Side-chain choices in a nanobody against a RusA family nuclease

The target is a RusA family crossover junction endodeoxyribonuclease from Bacillales.

Target sequence: MHKLFIPIVPMGAVRTTQKQKFVDERAKRYFTYKQHIALLAKQHIKMPSANPILADITFYMPIPNSWSQKKKERYNGAIHKSKPDIDNLIKGLFDSLNKIAWKDDNQVYEVHSKKIYSFNPGIGVEIWESEEEY

Starting nanobody sequence: QVQLVESGGGMVQPGGSLRLSCAASGFTFREYGMSWVRRAPGKGPEWVSYINSKFGLKDYADSVKGRFTISRDNAKNTLYLQMNSLKPEDTALYYCARGNPFTYPYDYDIWGQGTQVTVSS

Every structure described here, and every gain or loss in binding, is a computational estimate rather than a measurement.

How does predicted binding shift, if at all, with L57W? It falls sharply. Leu57, in the nanobody's CDR2 loop, rests against the target's Leu54 and Trp128, and with tryptophan there the variant has no reliable modelled placement. The double ring may be too large for this hydrophobic spot.

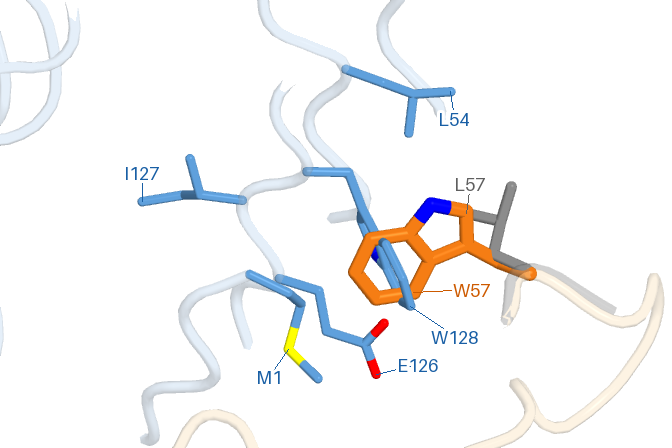
L57W overlaid on the earlier design's pose, with the old side chain in gray, the new one in orange and target residues, including Leu54 and Trp128, in blue. The close-ups each come from a single predicted structure, whose polar contacts are dashed; the discussion ignores those that don't recur across predictions.

Does L57V help or hurt? It hurts the prediction badly, leaving no convincing complex. Valine is still hydrophobic, but it is shorter and branches closer to the backbone, so it may fail to reach the target's Leu54 and Trp128.

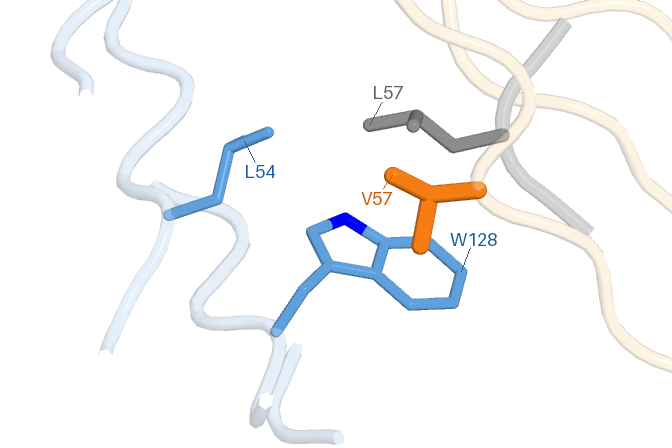
L57V beside the target's Leu54 and Trp128.

If we introduce F55T, does predicted binding go down? Yes, a long way. Phe55, also in CDR2, lies against the target's Asp56 and His112. With threonine the nanobody's placement becomes uncertain, perhaps because a small polar side chain covers too little of that surface.

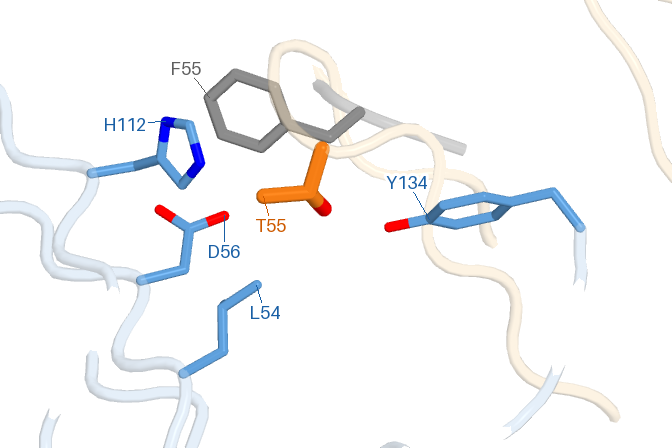
F55T with the target's Leu54, Asp56 and His112.

What happens with Y50P and F102Y together? Predicted binding drops steeply, and no clear pose emerges. In the starting design, Tyr50 of CDR2 touches the target's Met1, Glu126 and Trp128 and hydrogen bonds to Glu126, while Phe102 of CDR3 meets the target's Phe5, Tyr60 and Asn120. Proline removes the ring and hydroxyl at one site and tyrosine adds a hydroxyl at the other, so either could be responsible.

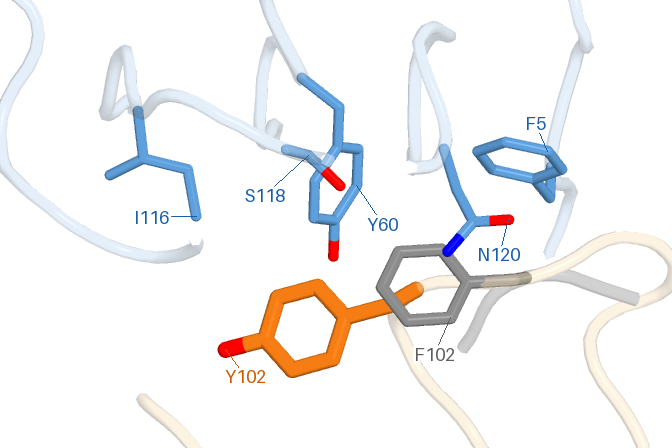
F102Y overlaid on the earlier pose, near the target's Phe5, Tyr60 and Asn120.

Is Y50M with K58F a help or a hindrance? It is a major hindrance in the model, which cannot place the variant reliably. Methionine cannot reproduce Tyr50's hydrogen bond to the target's Glu126. Lys58 of CDR2 only grazes the target's Trp128, making the lost tyrosine the likelier cause, though this pair cannot establish that.

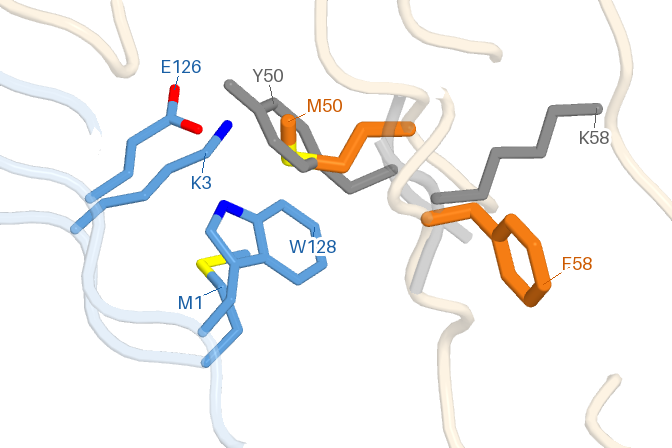
Y50M and K58F with the target's Met1, Lys3, Glu126 and Trp128.

Does combining Y50N, K54E and D59G lower predicted binding? Yes, severely, and no dependable pose remains. Lys54 of CDR2 forms a salt bridge with the target's Asp56, which glutamate would be expected to repel. The variant also gives up the Tyr50 ring and the Asp59 side chain, both of which lean on the target's Trp128, so the blame cannot be divided.

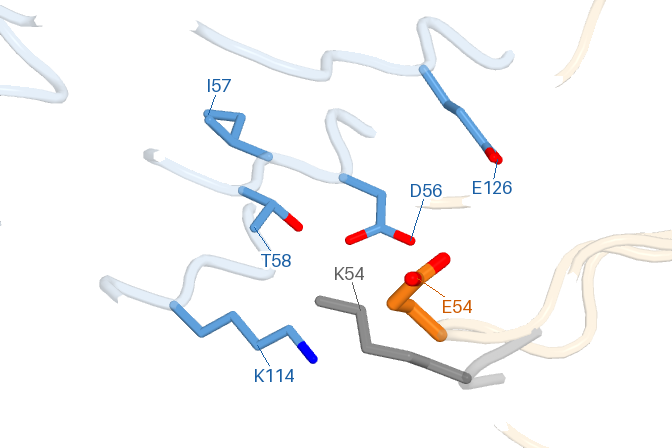
K54E overlaid on the earlier pose, near the target's Asp56, Thr58 and Lys114.

Which way does Y50A move predicted binding? Far downward, with no settled complex. This variant isolates position 50, and it suggests that the interface depends on the tyrosine's broad contact with the target's Met1 and Trp128, its hydrogen bond to Glu126, or both.

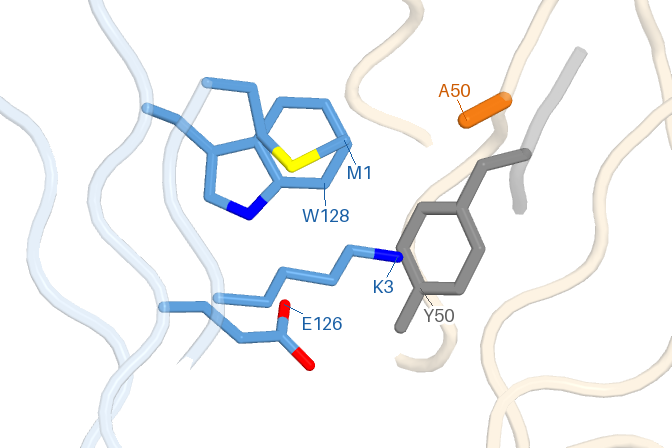
Y50A with the target's Met1, Lys3, Glu126 and Trp128.

Do K54N and F102T help or hurt? They hurt greatly, and the modelled pose becomes unreliable. Neutral asparagine cannot keep the salt bridge to the target's Asp56, and threonine offers the target's Phe5 and Tyr60 much less hydrophobic surface than phenylalanine does. Either loss could matter.

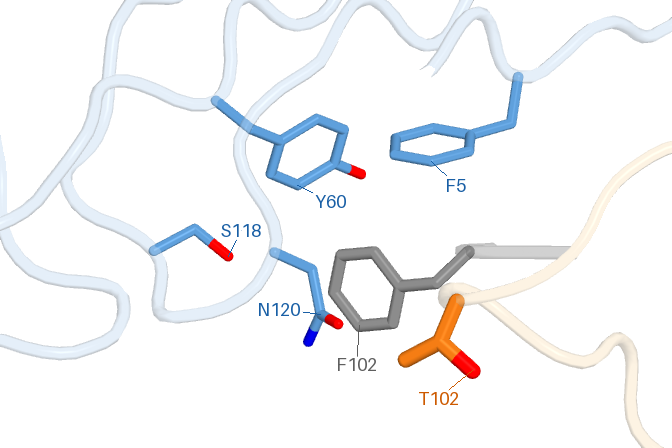
F102T overlaid on the earlier pose, near the target's Phe5, Tyr60 and Asn120.

With F55H, does predicted binding go down? Yes, it plunges, and the nanobody has no clear placement. Histidine keeps a flat ring at the position facing the target's Asp56 and His112, but it is smaller and more polar. A ring alone does not seem to be enough.

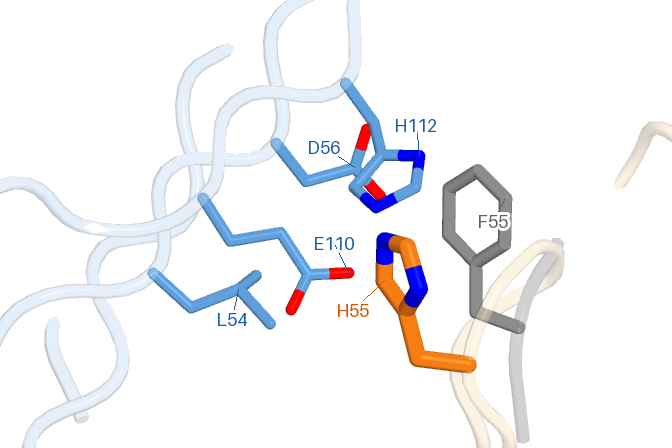
F55H among the target's Leu54, Asp56, Glu110 and His112.

How does the prediction respond to F55K plus Y104F? It gets far worse, with no trustworthy complex. Lysine puts a charge where Phe55 offers a nonpolar face. In CDR3, Tyr104 touches the target's Phe5 and Leu40 and hydrogen bonds to Gln43 and the Leu40 backbone, bonds a phenylalanine side chain cannot make. The two effects cannot be separated here.

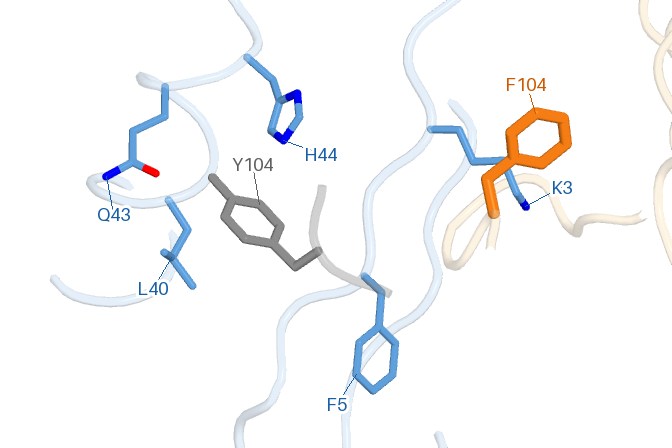
Y104F overlaid on the earlier pose, near the target's Phe5, Leu40, Gln43 and His44.

Is L57F a gain or a loss? It is a large predicted loss, again without a reliable pose. Tryptophan, valine and phenylalanine are all hydrophobic and all fare poorly, so the target's Leu54 and Trp128 appear to select for leucine's shape. The starting nanobody remains the best design so far.

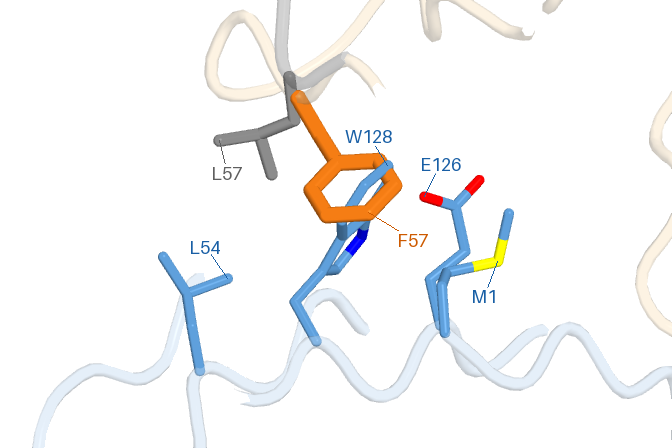
L57F overlaid on the earlier pose, near the target's Leu54 and Trp128.

If we make T103G, does predicted binding drop? No, it rises. Thr103 in CDR3 only brushes the target's Phe5, and glycine lightly touches both Phe5 and Lys3. The larger changes are nearby: the nanobody's Asn100 backbone now hydrogen bonds to the target's Lys3, Pro105 takes over from Tyr106 against that lysine, and Tyr104 lets go of the target's Leu40. Glycine's flexibility probably lets the loop settle differently. This variant becomes the best design so far.

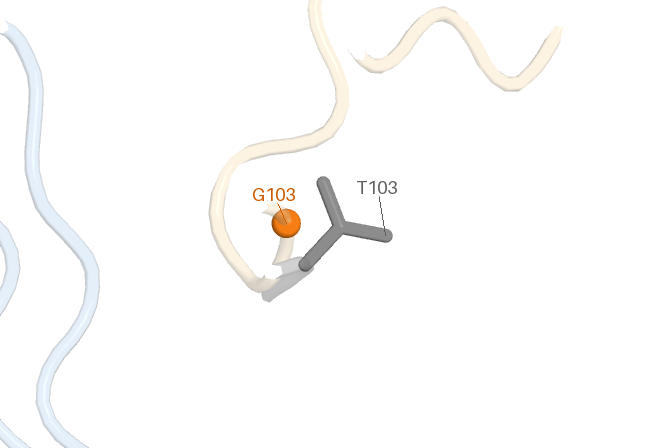
T103G, with no target residue close enough to be drawn.

How does predicted binding shift when F55L is added? It shifts upward, and the substitution is kept. Leucine holds the same contacts with the target's Asp56 and His112, while the nanobody's Lys54 gains a hydrogen bond to the target's Ile57 backbone and no longer sits close to the like charge of Lys114. A more compact side chain that stays nonpolar may give its neighbor room to adjust.

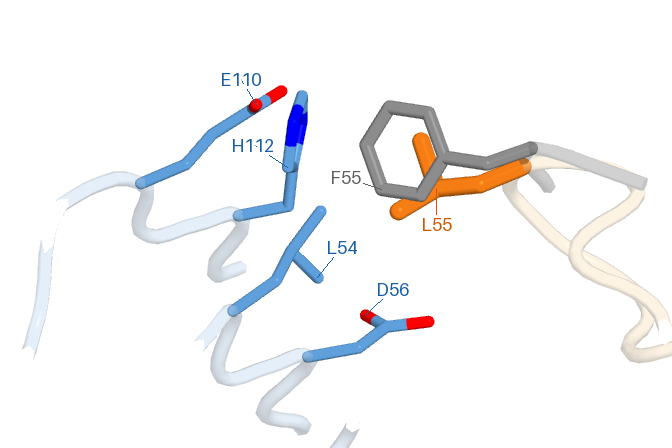
F55L among the target's Leu54, Asp56, Glu110 and His112.

Do G99D and P105Q, both in CDR3, help or hurt? They help predicted binding, and both carry forward. Gly99 has no steady contact, whereas aspartate forms a salt bridge with the target's Lys3, despite lying near the negative Glu126. Pro105 simply rests on Lys3, whereas glutamine also touches the target's Met1, hydrogen bonds to its backbone, and pairs backbone to backbone with Lys3.

Unlike proline, glutamine has a backbone NH to donate, which may suit this target strand. The nanobody's Tyr104 also gains contact with the target's Leu4 and Phe5, including a hydrogen bond to the Phe5 backbone. Neither substitution can be credited alone.

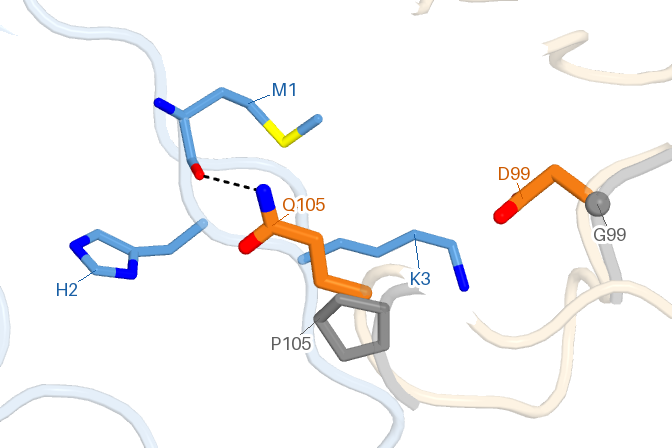
G99D and P105Q beside the target's Met1, His2 and Lys3.

Does predicted binding fall with K54R, Y104H and Y106G? No, it goes up, and all three join the best design so far. Arg54 keeps lysine's salt bridge to the target's Asp56 and its hydrogen bonds to Thr58 and the Ile57 backbone. Its broader charged group also reaches the target's His112 backbone, though it sits near the positive Lys114.

His104 preserves tyrosine's contacts with the target's Leu4, Phe5 and His44 and adds Leu40, while the nanobody's Gln105 gains another hydrogen bond to the target's Lys3 backbone. Position 106 has no steady contact before or after. The added contacts may explain the gain, but it belongs to the set.

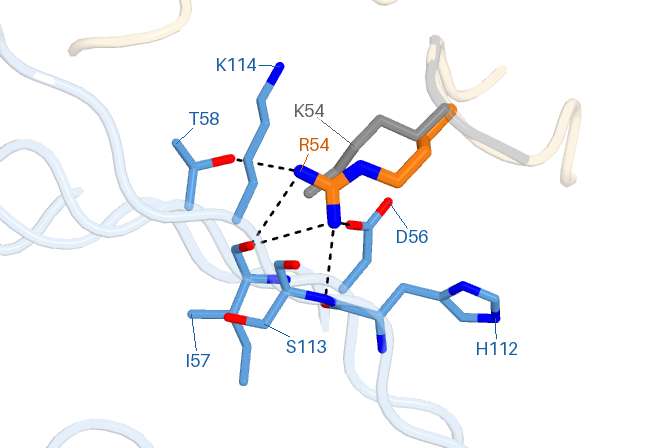
K54R with the target's Asp56, Ile57, Thr58, His112 and Lys114.

Where does L55Q take predicted binding? Downward, so leucine stays. By now Leu55 sits against the target's Leu54 and His112. Glutamine hydrogen bonds to His112 but loses Leu54, and the nanobody's Arg54 loses its close fit against the target's Asp56 and its bond to the His112 backbone. The new hydrogen bond, even with an added contact between the nanobody's Asn52 and the target's Trp128, apparently does not repay those losses.

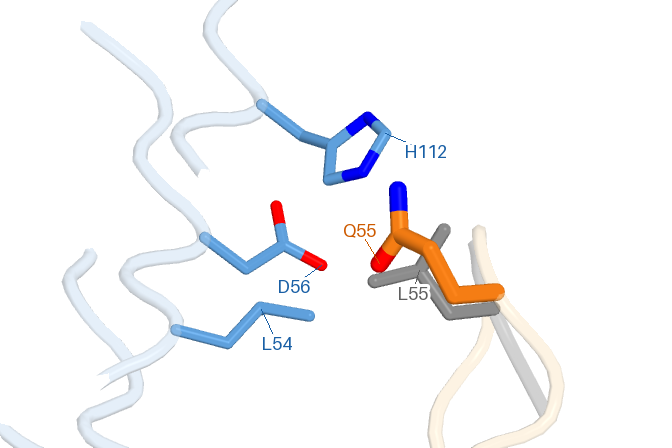
L55Q with the target's Leu54, Asp56 and His112.

Do D59M, N100E and F102L help or hurt? They hurt predicted binding and are not kept. Met59 adds the target's Met1 to the Trp128 contact, Glu100 keeps the backbone hydrogen bond to the target's Lys3, and Leu102 meets the same residues as phenylalanine, so these contacts do not explain the decline. Elsewhere, His104 loses the target's Leu40 and Gln105 loses a bond to the Lys3 backbone, hinting at a less favorable CDR3 arrangement.

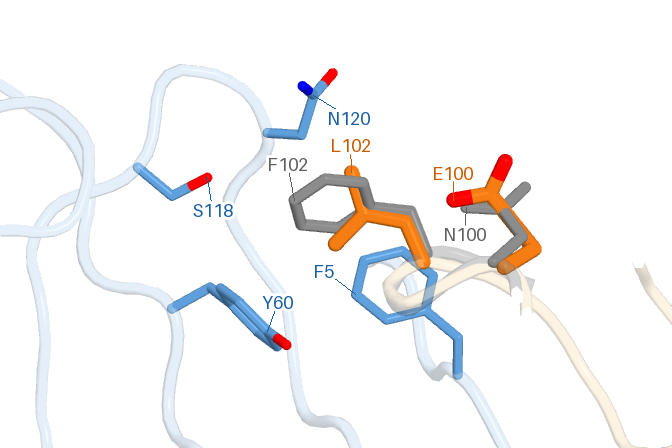
F102L and N100E with the target's Phe5, Tyr60, Ser118 and Asn120.

The best design overall carries K54R, F55L, G99D, T103G, Y104H, P105Q and Y106G. It is predicted to bind far better than the starting nanobody, and its interface is modelled with confidence.

Final sequence: QVQLVESGGGMVQPGGSLRLSCAASGFTFREYGMSWVRRAPGKGPEWVSYINSRLGLKDYADSVKGRFTISRDNAKNTLYLQMNSLKPEDTALYYCARDNPFGHQGDYDIWGQGTQVTVSS

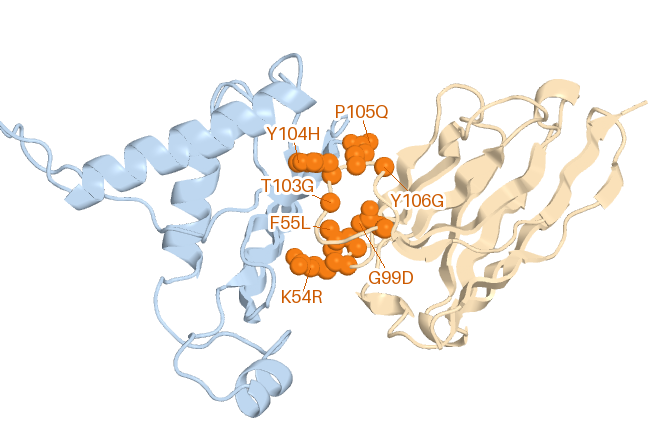
The final complex, with the target in pale blue, the nanobody in pale orange and the side chains that differ from the start as orange spheres.

Against this target, the predictions favor a CDR2 that combines well-fitted hydrophobic side chains with partners for the target's acidic Asp56 and Glu126. That means tyrosine at 50 and leucine at 57 against the target's Trp128, and leucine at 55 against its Leu54 and His112. Asn52 hydrogen bonds to both acids, and a positive residue at 54, arginine in the best design, pairs with Asp56.

In CDR3, they favor a loop that follows the target from Met1 to Phe5. Glycine at 103 helps on its own. Aspartate at 99 for the target's Lys3, and histidine at 104 and glutamine at 105 for its backbone, are supported only in combinations. Phe102 stays against the target's Phe5 and Tyr60, and every variant replacing it does worse, although each carries other substitutions too.

The predictions argue against removing Tyr50, making position 57 larger or smaller, or putting a polar side chain at 55. Less directly, they also argue against giving up the positive charge at 54.